The target was a phage tail protein from Salmonella enterica.

Target sequence: SPLTCTPALLNLLAYDRDISRFDGEPLELFRRRVAYAFVNARDAGSVEGFISIFERLGIGYVELLERQPGIDWDVIQVRVTDSQIATNTQLMIQIIRQYGRTCRRYQFEVITSEQ

Starting antibody Fv, numbered sequentially along each chain: VH: EVQLQQSGPELVRPGASMKISCKASGYTITDHNMNWVKQSHGKNLEWIGLIYTLTGNTSYNQKFKGKATLTVDKSSSTAYMELLSLTSEDSAVYYCARTNYKKGSLRAMDYWGQGTTLTVSS VL: QAVVTQESALTTSPGETVTLTCRSSTGAVTTSNYANWVQEKPDHLFTGLIGGTSNRFPGVPARFSGSLIGDKAALTITGAQTEDEAIYFCALAFGPLRVFGGGTKLTVL

This is the structural model for those sequences.
Amino acid sequence: SPLTCTPALLNLLAYDRDISRFDGEPLELFRRRVAYAFVNARDAGSVEGFISIFERLGIGYVELLERQPGIDWDVIQVRVTDSQIATNTQLMIQIIRQYGRTCRRYQFEVITSEQ
Amino acid sequence: EVQLQQSGPELVRPGASMKISCKASGYTITDHNMNWVKQSHGKNLEWIGLIYTLTGNTSYNQKFKGKATLTVDKSSSTAYMELLSLTSEDSAVYYCARTNYKKGSLRAMDYWGQGTTLTVSS
Amino acid sequence: QAVVTQESALTTSPGETVTLTCRSSTGAVTTSNYANWVQEKPDHLFTGLIGGTSNRFPGVPARFSGSLIGDKAALTITGAQTEDEAIYFCALAFGPLRVFGGGTKLTVL
């Protein structure tokens, strides 16, 4: 299991699953990304599934907003709280790069945690 | 064997604060998020919130924002819930419950602690 | 605010099939509500049975199954046993929020 295996096997599984450890990534998070790579890839094909990846990897619940007034058609807004983005920016970028829709641009819409 | 062992029952005065602990064993605490649930009158369950134990992020039921604060100490494998400004309405049994992620069982609570009875008396 | 409604009580007999339901005030229950079924036995003993609508947790007997039936989430016990006498709660997710039903007391006579 990627959650408990040796570092050598973990790196092999990560390579096989197209998961690269980003700078400063805690080992526990990296193991989780490798362990759930298949489920995350499967879920990336729907809006609800894509949102679930953020929760599964510990960011929490985010909203996806498409076709908003005054926003270009190809822009998807990821609505997040200030606390979510302050501590999870690199992970969010990796999720978008790995599982986001092609031919779309993503931007963060930051709201206060009181909302 | 997965176990969630909660701290013992508490009797407190109105206006006080208290902290309930939930020690996880049989698994690595950062592999599963931790929910907290209130049971009133021996029947009704209310979800208080969730701590994402890997990142420290929290998500609260709006009803409990300002009442409950969730934290985790990874080194002791213990999750905590602090309840503030206690009133008689806070008298209840409180549970920790971990999230299971197998096969997309997102947000599902599989293992529960034994419960911590809080009595707030004036 | 969402309200989750369950039968207050149901009675069955050993060997019978019984179905408990879980309804949402906001509309039809879908897989996006991530239905979770939990069993409470005497002295506050809570055990998760099913998550994500239909995914049975390890160690849960095969007689327990979860599904969507019409507009509701459902827990079906196929071949009920006397030890299945308990209170069963469902919980539904609404965005970040989780809401429990009032629980169904299942009696097995």

Every structure and every effect on binding described here came from computation, not from experiment.

The first candidate changed VH Leu54 to Trp, in CDR-H2, and seemed to diminish predicted affinity. Neither it nor the starting design could be placed reliably on the target, so no contacts explained the difference.

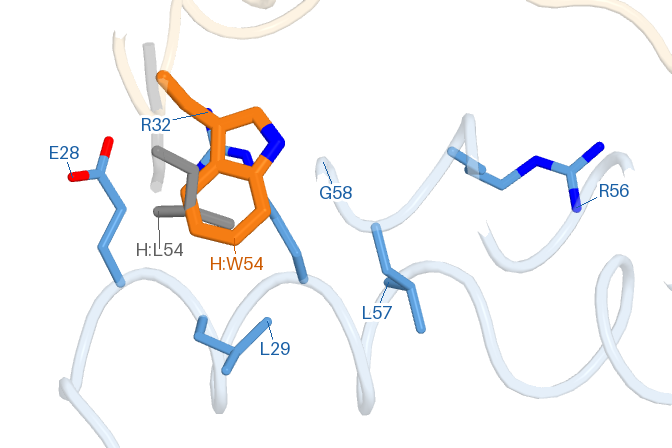
VH Leu54 to Trp near target Glu28, Leu29 and Arg32, with the old side chain gray, the new one orange and target residues blue. Only one of the repeated predictions is pictured each time, with dashes for its possible hydrogen bonds; the discussion ignores those that don't recur across predictions.

After VH Tyr101 to Phe, in CDR-H3, the modelled interface was plausibly far more stable. A credible pose emerged, with Phe101 resting against target Arg32 and Arg56. An aromatic ring can lie along arginine side chains, and removing the hydroxyl may have avoided the cost of burying a polar group. This became the best design so far, and Phe101 was carried forward.

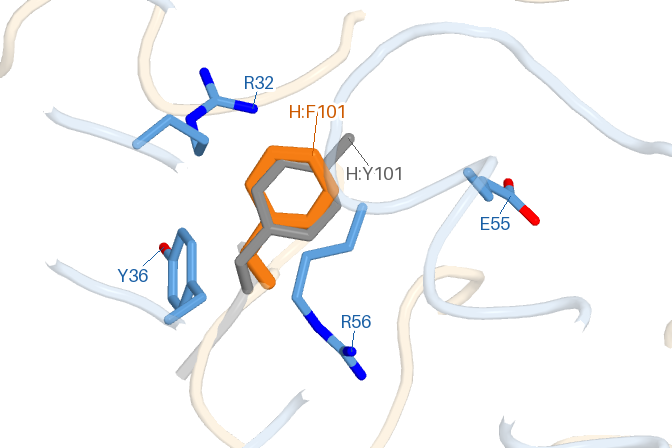
VH Tyr101 to Phe, with target Arg32, Tyr36, Glu55 and Arg56.

Applied to that design, VL Gly95 to Val, in CDR-L3, strongly disfavored predicted binding. Gly95 had only grazed target Tyr61, and with valine the pose became uncertain. A branched side chain may have crowded the site or restricted the loop.

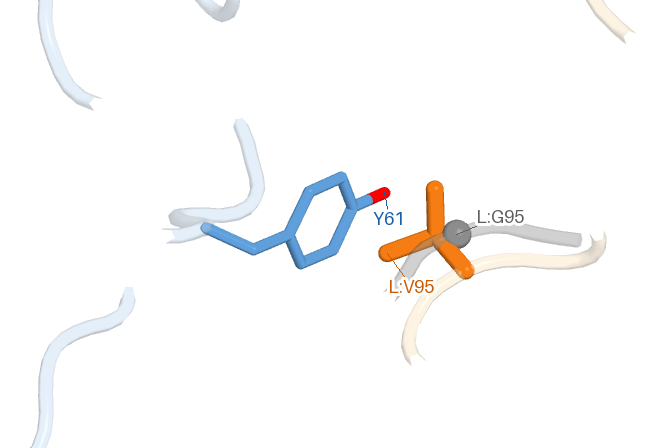
VL Gly95 to Val, laid onto the earlier design's pose beside target Tyr61.

In silico, the affinity of the VL Gly95 to Ser variant fell far below that of the best design so far. Even this small side chain left no dependable pose. Since glycine had made so little contact, its value probably lay in its minimal size or backbone freedom.

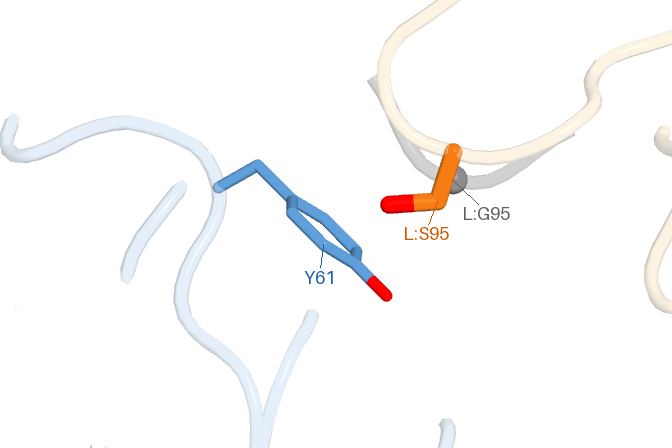
VL Gly95 to Ser, laid onto the earlier design's pose beside target Tyr61.

The VH Thr55 to Arg variant, altered in CDR-H2, was predicted to be a much weaker binder than the best design so far. Thr55 had nestled against target Gly58 and hydrogen-bonded to its backbone. Arginine gave no settled pose, perhaps being too long for such a close approach.

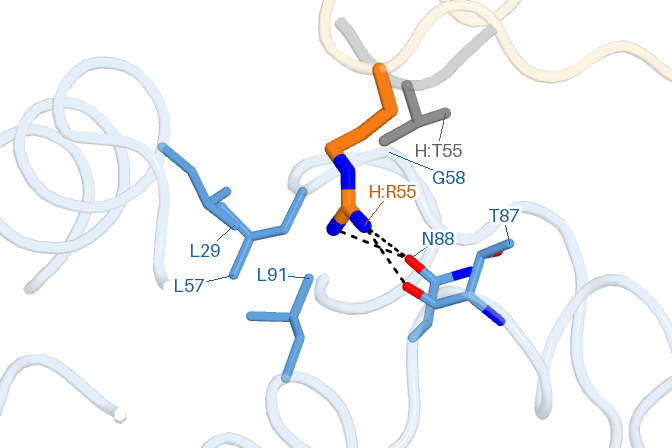
VH Thr55 to Arg, with target Gly58, Thr87 and Asn88.

VH Leu54 to Trp, now made alongside Phe101, seemed to diminish predicted affinity sharply. Leu54 had fitted against target Glu28, Leu29 and Arg32, where leucine and the carbon stems of the charged residues could supply a nonpolar surface. Tryptophan, possibly too bulky there, left the placement unresolved.

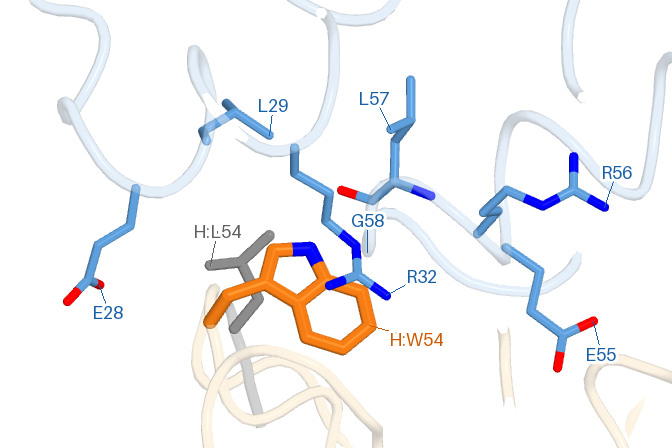
VH Leu54 to Trp, with target Glu28, Leu29, Arg32 and their neighbors.

With VH Tyr52 to His, in CDR-H2, the computed interface was plausibly much less stable. Tyr52 had hydrogen-bonded to target Glu55 while lying against it, Gly58 and Gly60. No trustworthy pose remained with histidine, whose shorter side chain may have been unable to do both jobs.

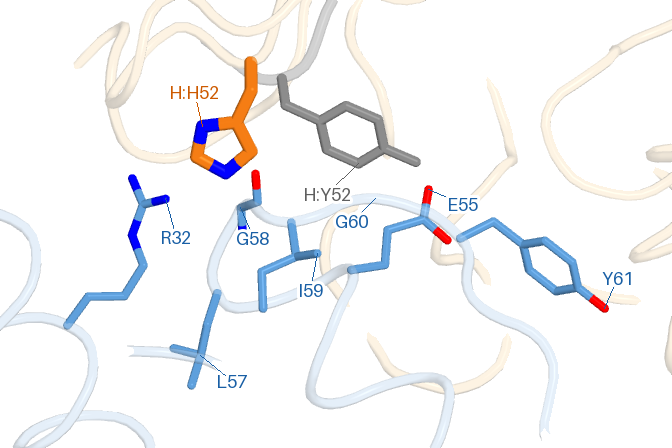
VH Tyr52 to His, with target Glu55, Gly58 and Gly60.

Applied to the best design so far, VH Leu54 to Arg heavily disfavored modelled binding. The fit against target Glu28, Leu29 and Arg32 gave way to an uncertain pose. Arginine could in principle have paired with Glu28, but it would also have brought a long, positively charged side chain close to Arg32.

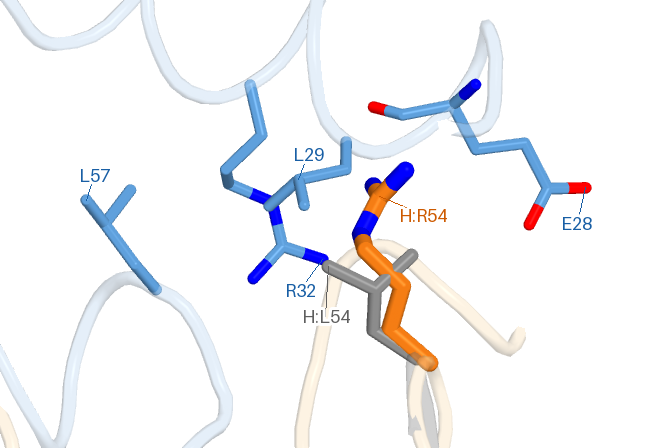
VH Leu54 to Arg, laid onto the earlier design's pose near target Glu28, Leu29 and Arg32.

For VL Ser32 to Asp, in CDR-L1, affinity in silico was about on par with the best design so far. Serine's hydrogen bond to target Glu48 became a simple contact, while VH Arg107 gained a salt bridge to Glu48. That gain may have offset the lost bond and the pairing of like charges. The change was not kept.

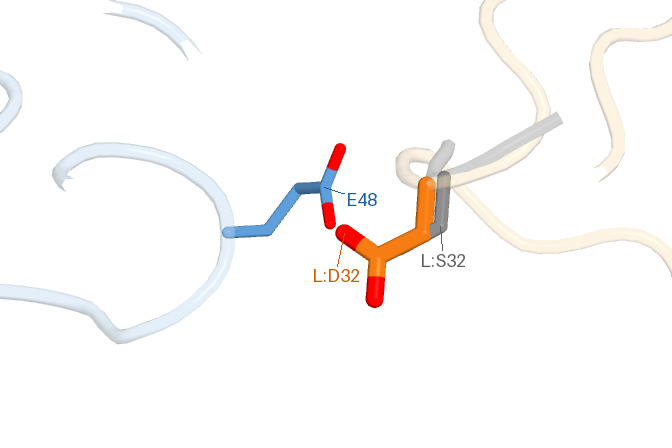
VL Ser32 to Asp beside target Glu48.

Set against the best design so far, the VH Arg107 to Tyr variant was expected to bind far more weakly. This CDR-H3 arginine had leaned on target Glu55 and formed a salt bridge with it. Tyrosine could not supply the positive charge, a likely reason why no convincing pose was found.

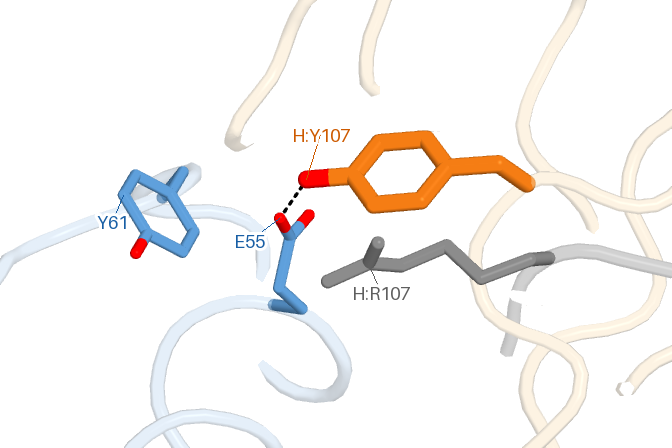
VH Arg107 to Tyr, with target Glu55 and Tyr61.

VH Leu54 to His seemed to lower computed affinity greatly. Leucine's contacts with target Glu28, Leu29 and Arg32 again yielded to an ill-defined pose. Together with tryptophan and arginine, this flat, polar ring suggested that the site preferred a compact aliphatic side chain.

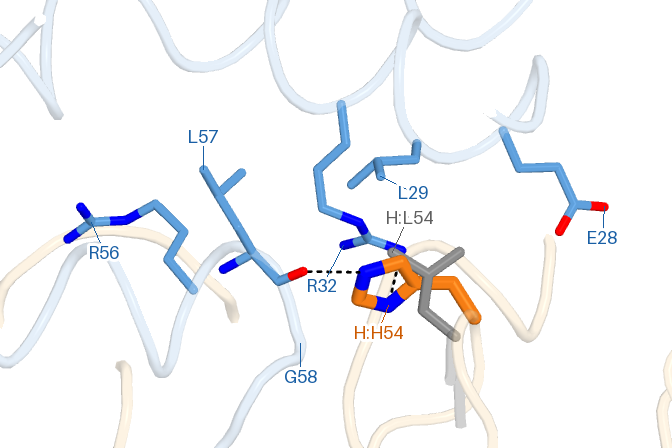
VH Leu54 to His, with target Glu28, Leu29 and Arg32.

Following VH Tyr52 to Phe, the modelled interface was plausibly far less stable. The ring remained, but the hydroxyl that could bond to target Glu55 was gone, and the pose became unreliable. With histidine also faring poorly, the position appeared to need a hydrogen-bond donor at tyrosine's reach. The same substitution had helped at VH position 101, so a hydroxyl's worth evidently depended on its surroundings.

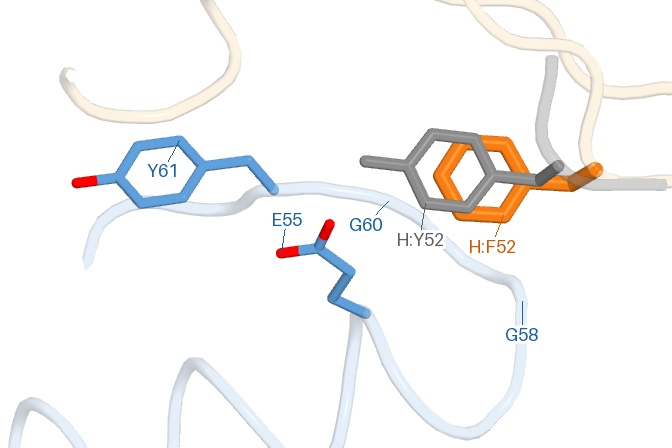
VH Tyr52 to Phe, with target Glu55, Gly58, Gly60 and Tyr61.

Made in the best design so far, VH Leu106 to Gly, in CDR-H3, strongly disfavored predicted binding. Leu106 had covered Ser52, Glu55 and Arg56 on a target helix. Glycine removed that side chain and may have loosened the loop, and the antibody no longer had a clear placement.

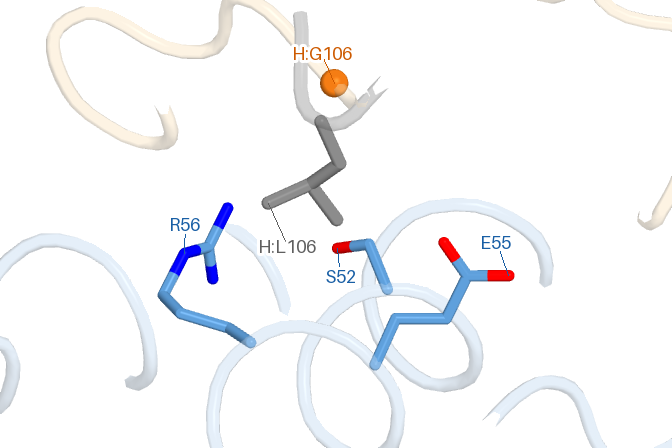
VH Leu106 to Gly, with target Ser52, Glu55 and Arg56.

In silico, the affinity of the VH Asn57 to Asp variant declined steeply relative to the best design so far. This CDR-H2 asparagine had hydrogen-bonded to the backbone of target Gly58 and Ile59. Aspartate has nearly the same shape but cannot ordinarily donate a hydrogen bond to a backbone carbonyl, which may explain why its pose was in doubt.

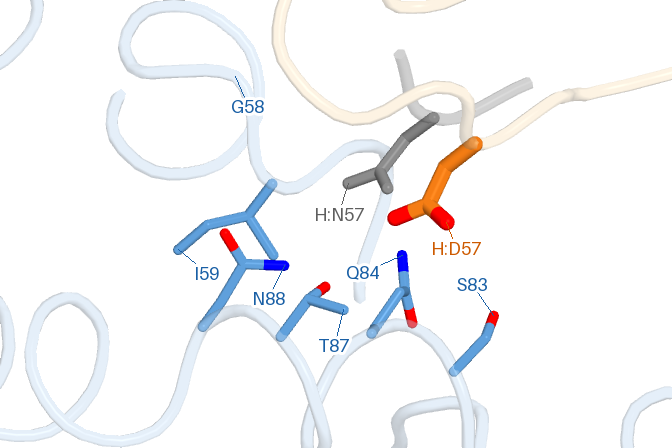
VH Asn57 to Asp, with target Gly58, Ile59, Thr87 and Asn88.

The VH Leu54 to Ile variant was predicted to be a stronger binder than the best design so far. Isoleucine met the same target residues as leucine, Glu28, Leu29 and Arg32, so the contacts alone did not explain the gain. It kept leucine's size and nonpolar character, and its different branching may have fitted more snugly. Ile54 was carried forward with Phe101.

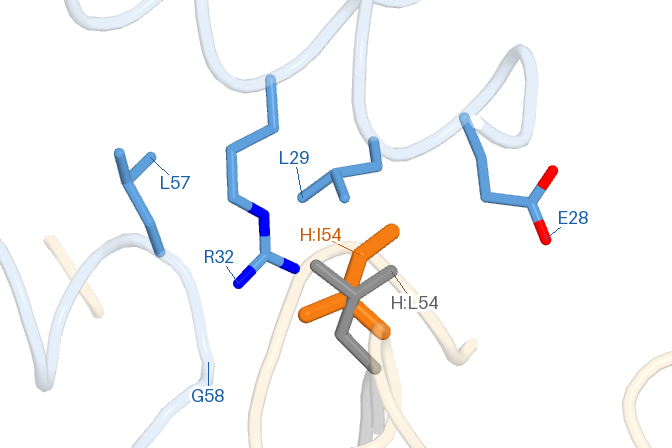
VH Leu54 to Ile, with target Glu28, Leu29 and Arg32.

On this updated design, VH Thr55 to Arg seemed to diminish predicted affinity markedly. This time a pose was available: arginine hydrogen-bonded to target Asn88 and the backbone of Thr87, but gave up threonine's contact and hydrogen bond with Gly58. VH Arg107 also stopped packing against target Glu55. The new bonds apparently did not repay the loss of the close fit.

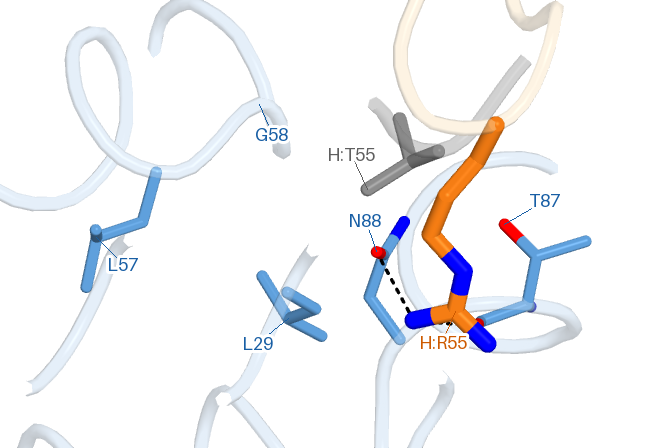
VH Thr55 to Arg, with target Gly58, Thr87 and Asn88.

After VL Gly95 to Val, also made alongside Ile54 and Phe101, the computed interface was plausibly much less stable. Valine pressed against target Tyr61, which glycine had scarcely reached. VH Asp31 gained contact with target Leu3 and a backbone hydrogen bond to Tyr36, and the VH Phe101 backbone bonded to target Arg56. However, VH Thr55 lost its hydrogen bond to the target's Gly58 backbone, and VH Asn57 lost those to Gly58 and Ile59. The added bulk may have shifted the antibody, improving local packing at the expense of CDR-H2.

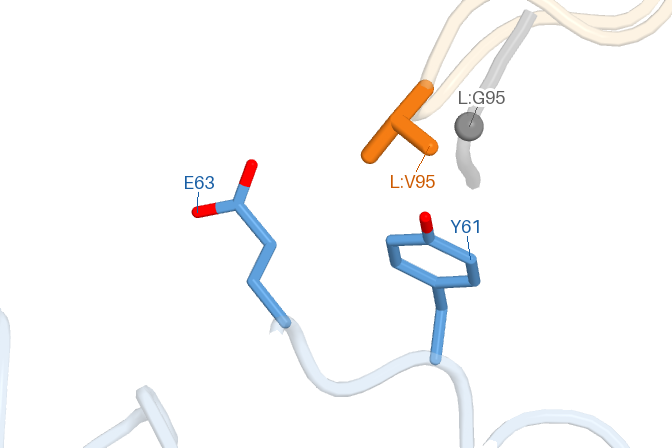
VL Gly95 to Val, with target Tyr61 and Glu63.

The best design overall combined VH Tyr101 to Phe with VH Leu54 to Ile. It was predicted to bind far better than the start, although its modelled interface carried only moderate confidence.

Final sequence: VH: EVQLQQSGPELVRPGASMKISCKASGYTITDHNMNWVKQSHGKNLEWIGLIYTITGNTSYNQKFKGKATLTVDKSSSTAYMELLSLTSEDSAVYYCARTNFKKGSLRAMDYWGQGTTLTVSS VL: QAVVTQESALTTSPGETVTLTCRSSTGAVTTSNYANWVQEKPDHLFTGLIGGTSNRFPGVPARFSGSLIGDKAALTITGAQTEDEAIYFCALAFGPLRVFGGGTKLTVL

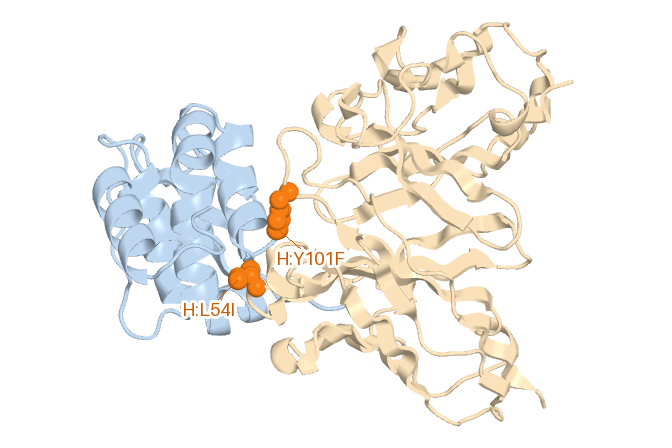
The whole final complex, with the target pale blue, the binder pale orange and side chains that differ from the start as orange spheres.

The predictions favored a binder that combined nonpolar packing with precisely placed polar groups. The packing came from Phe at VH 101 against target Arg32, Tyr36 and Arg56, Leu at VH 106 against Ser52, Glu55 and Arg56, and a compact aliphatic residue at VH 54, preferably Ile, against Glu28, Leu29 and Arg32. Target Glu55 called for the hydroxyl of VH Tyr52 and the charge of VH Arg107, with VL Arg98 adding an untested salt bridge. The target backbone at Gly58 and Ile59 suited short, neutral hydrogen-bonding side chains, namely VH Thr55 and Asn57, the latter also bonding to target Thr87 and Asn88. VL 32 tolerated either Ser or Asp beside target Glu48.

The predictions argued against aromatic or positively charged residues at VH 54, a hydroxyl on the ring at VH 101, Arg at VH 55, Asp at VH 57, and replacing VL Gly95, even with serine. They also disfavored giving up the Tyr52 hydroxyl, the Leu106 side chain or the Arg107 charge in VH, and trading the hydrogen bonds to the target's Gly58 and Ile59 backbone for new contacts elsewhere.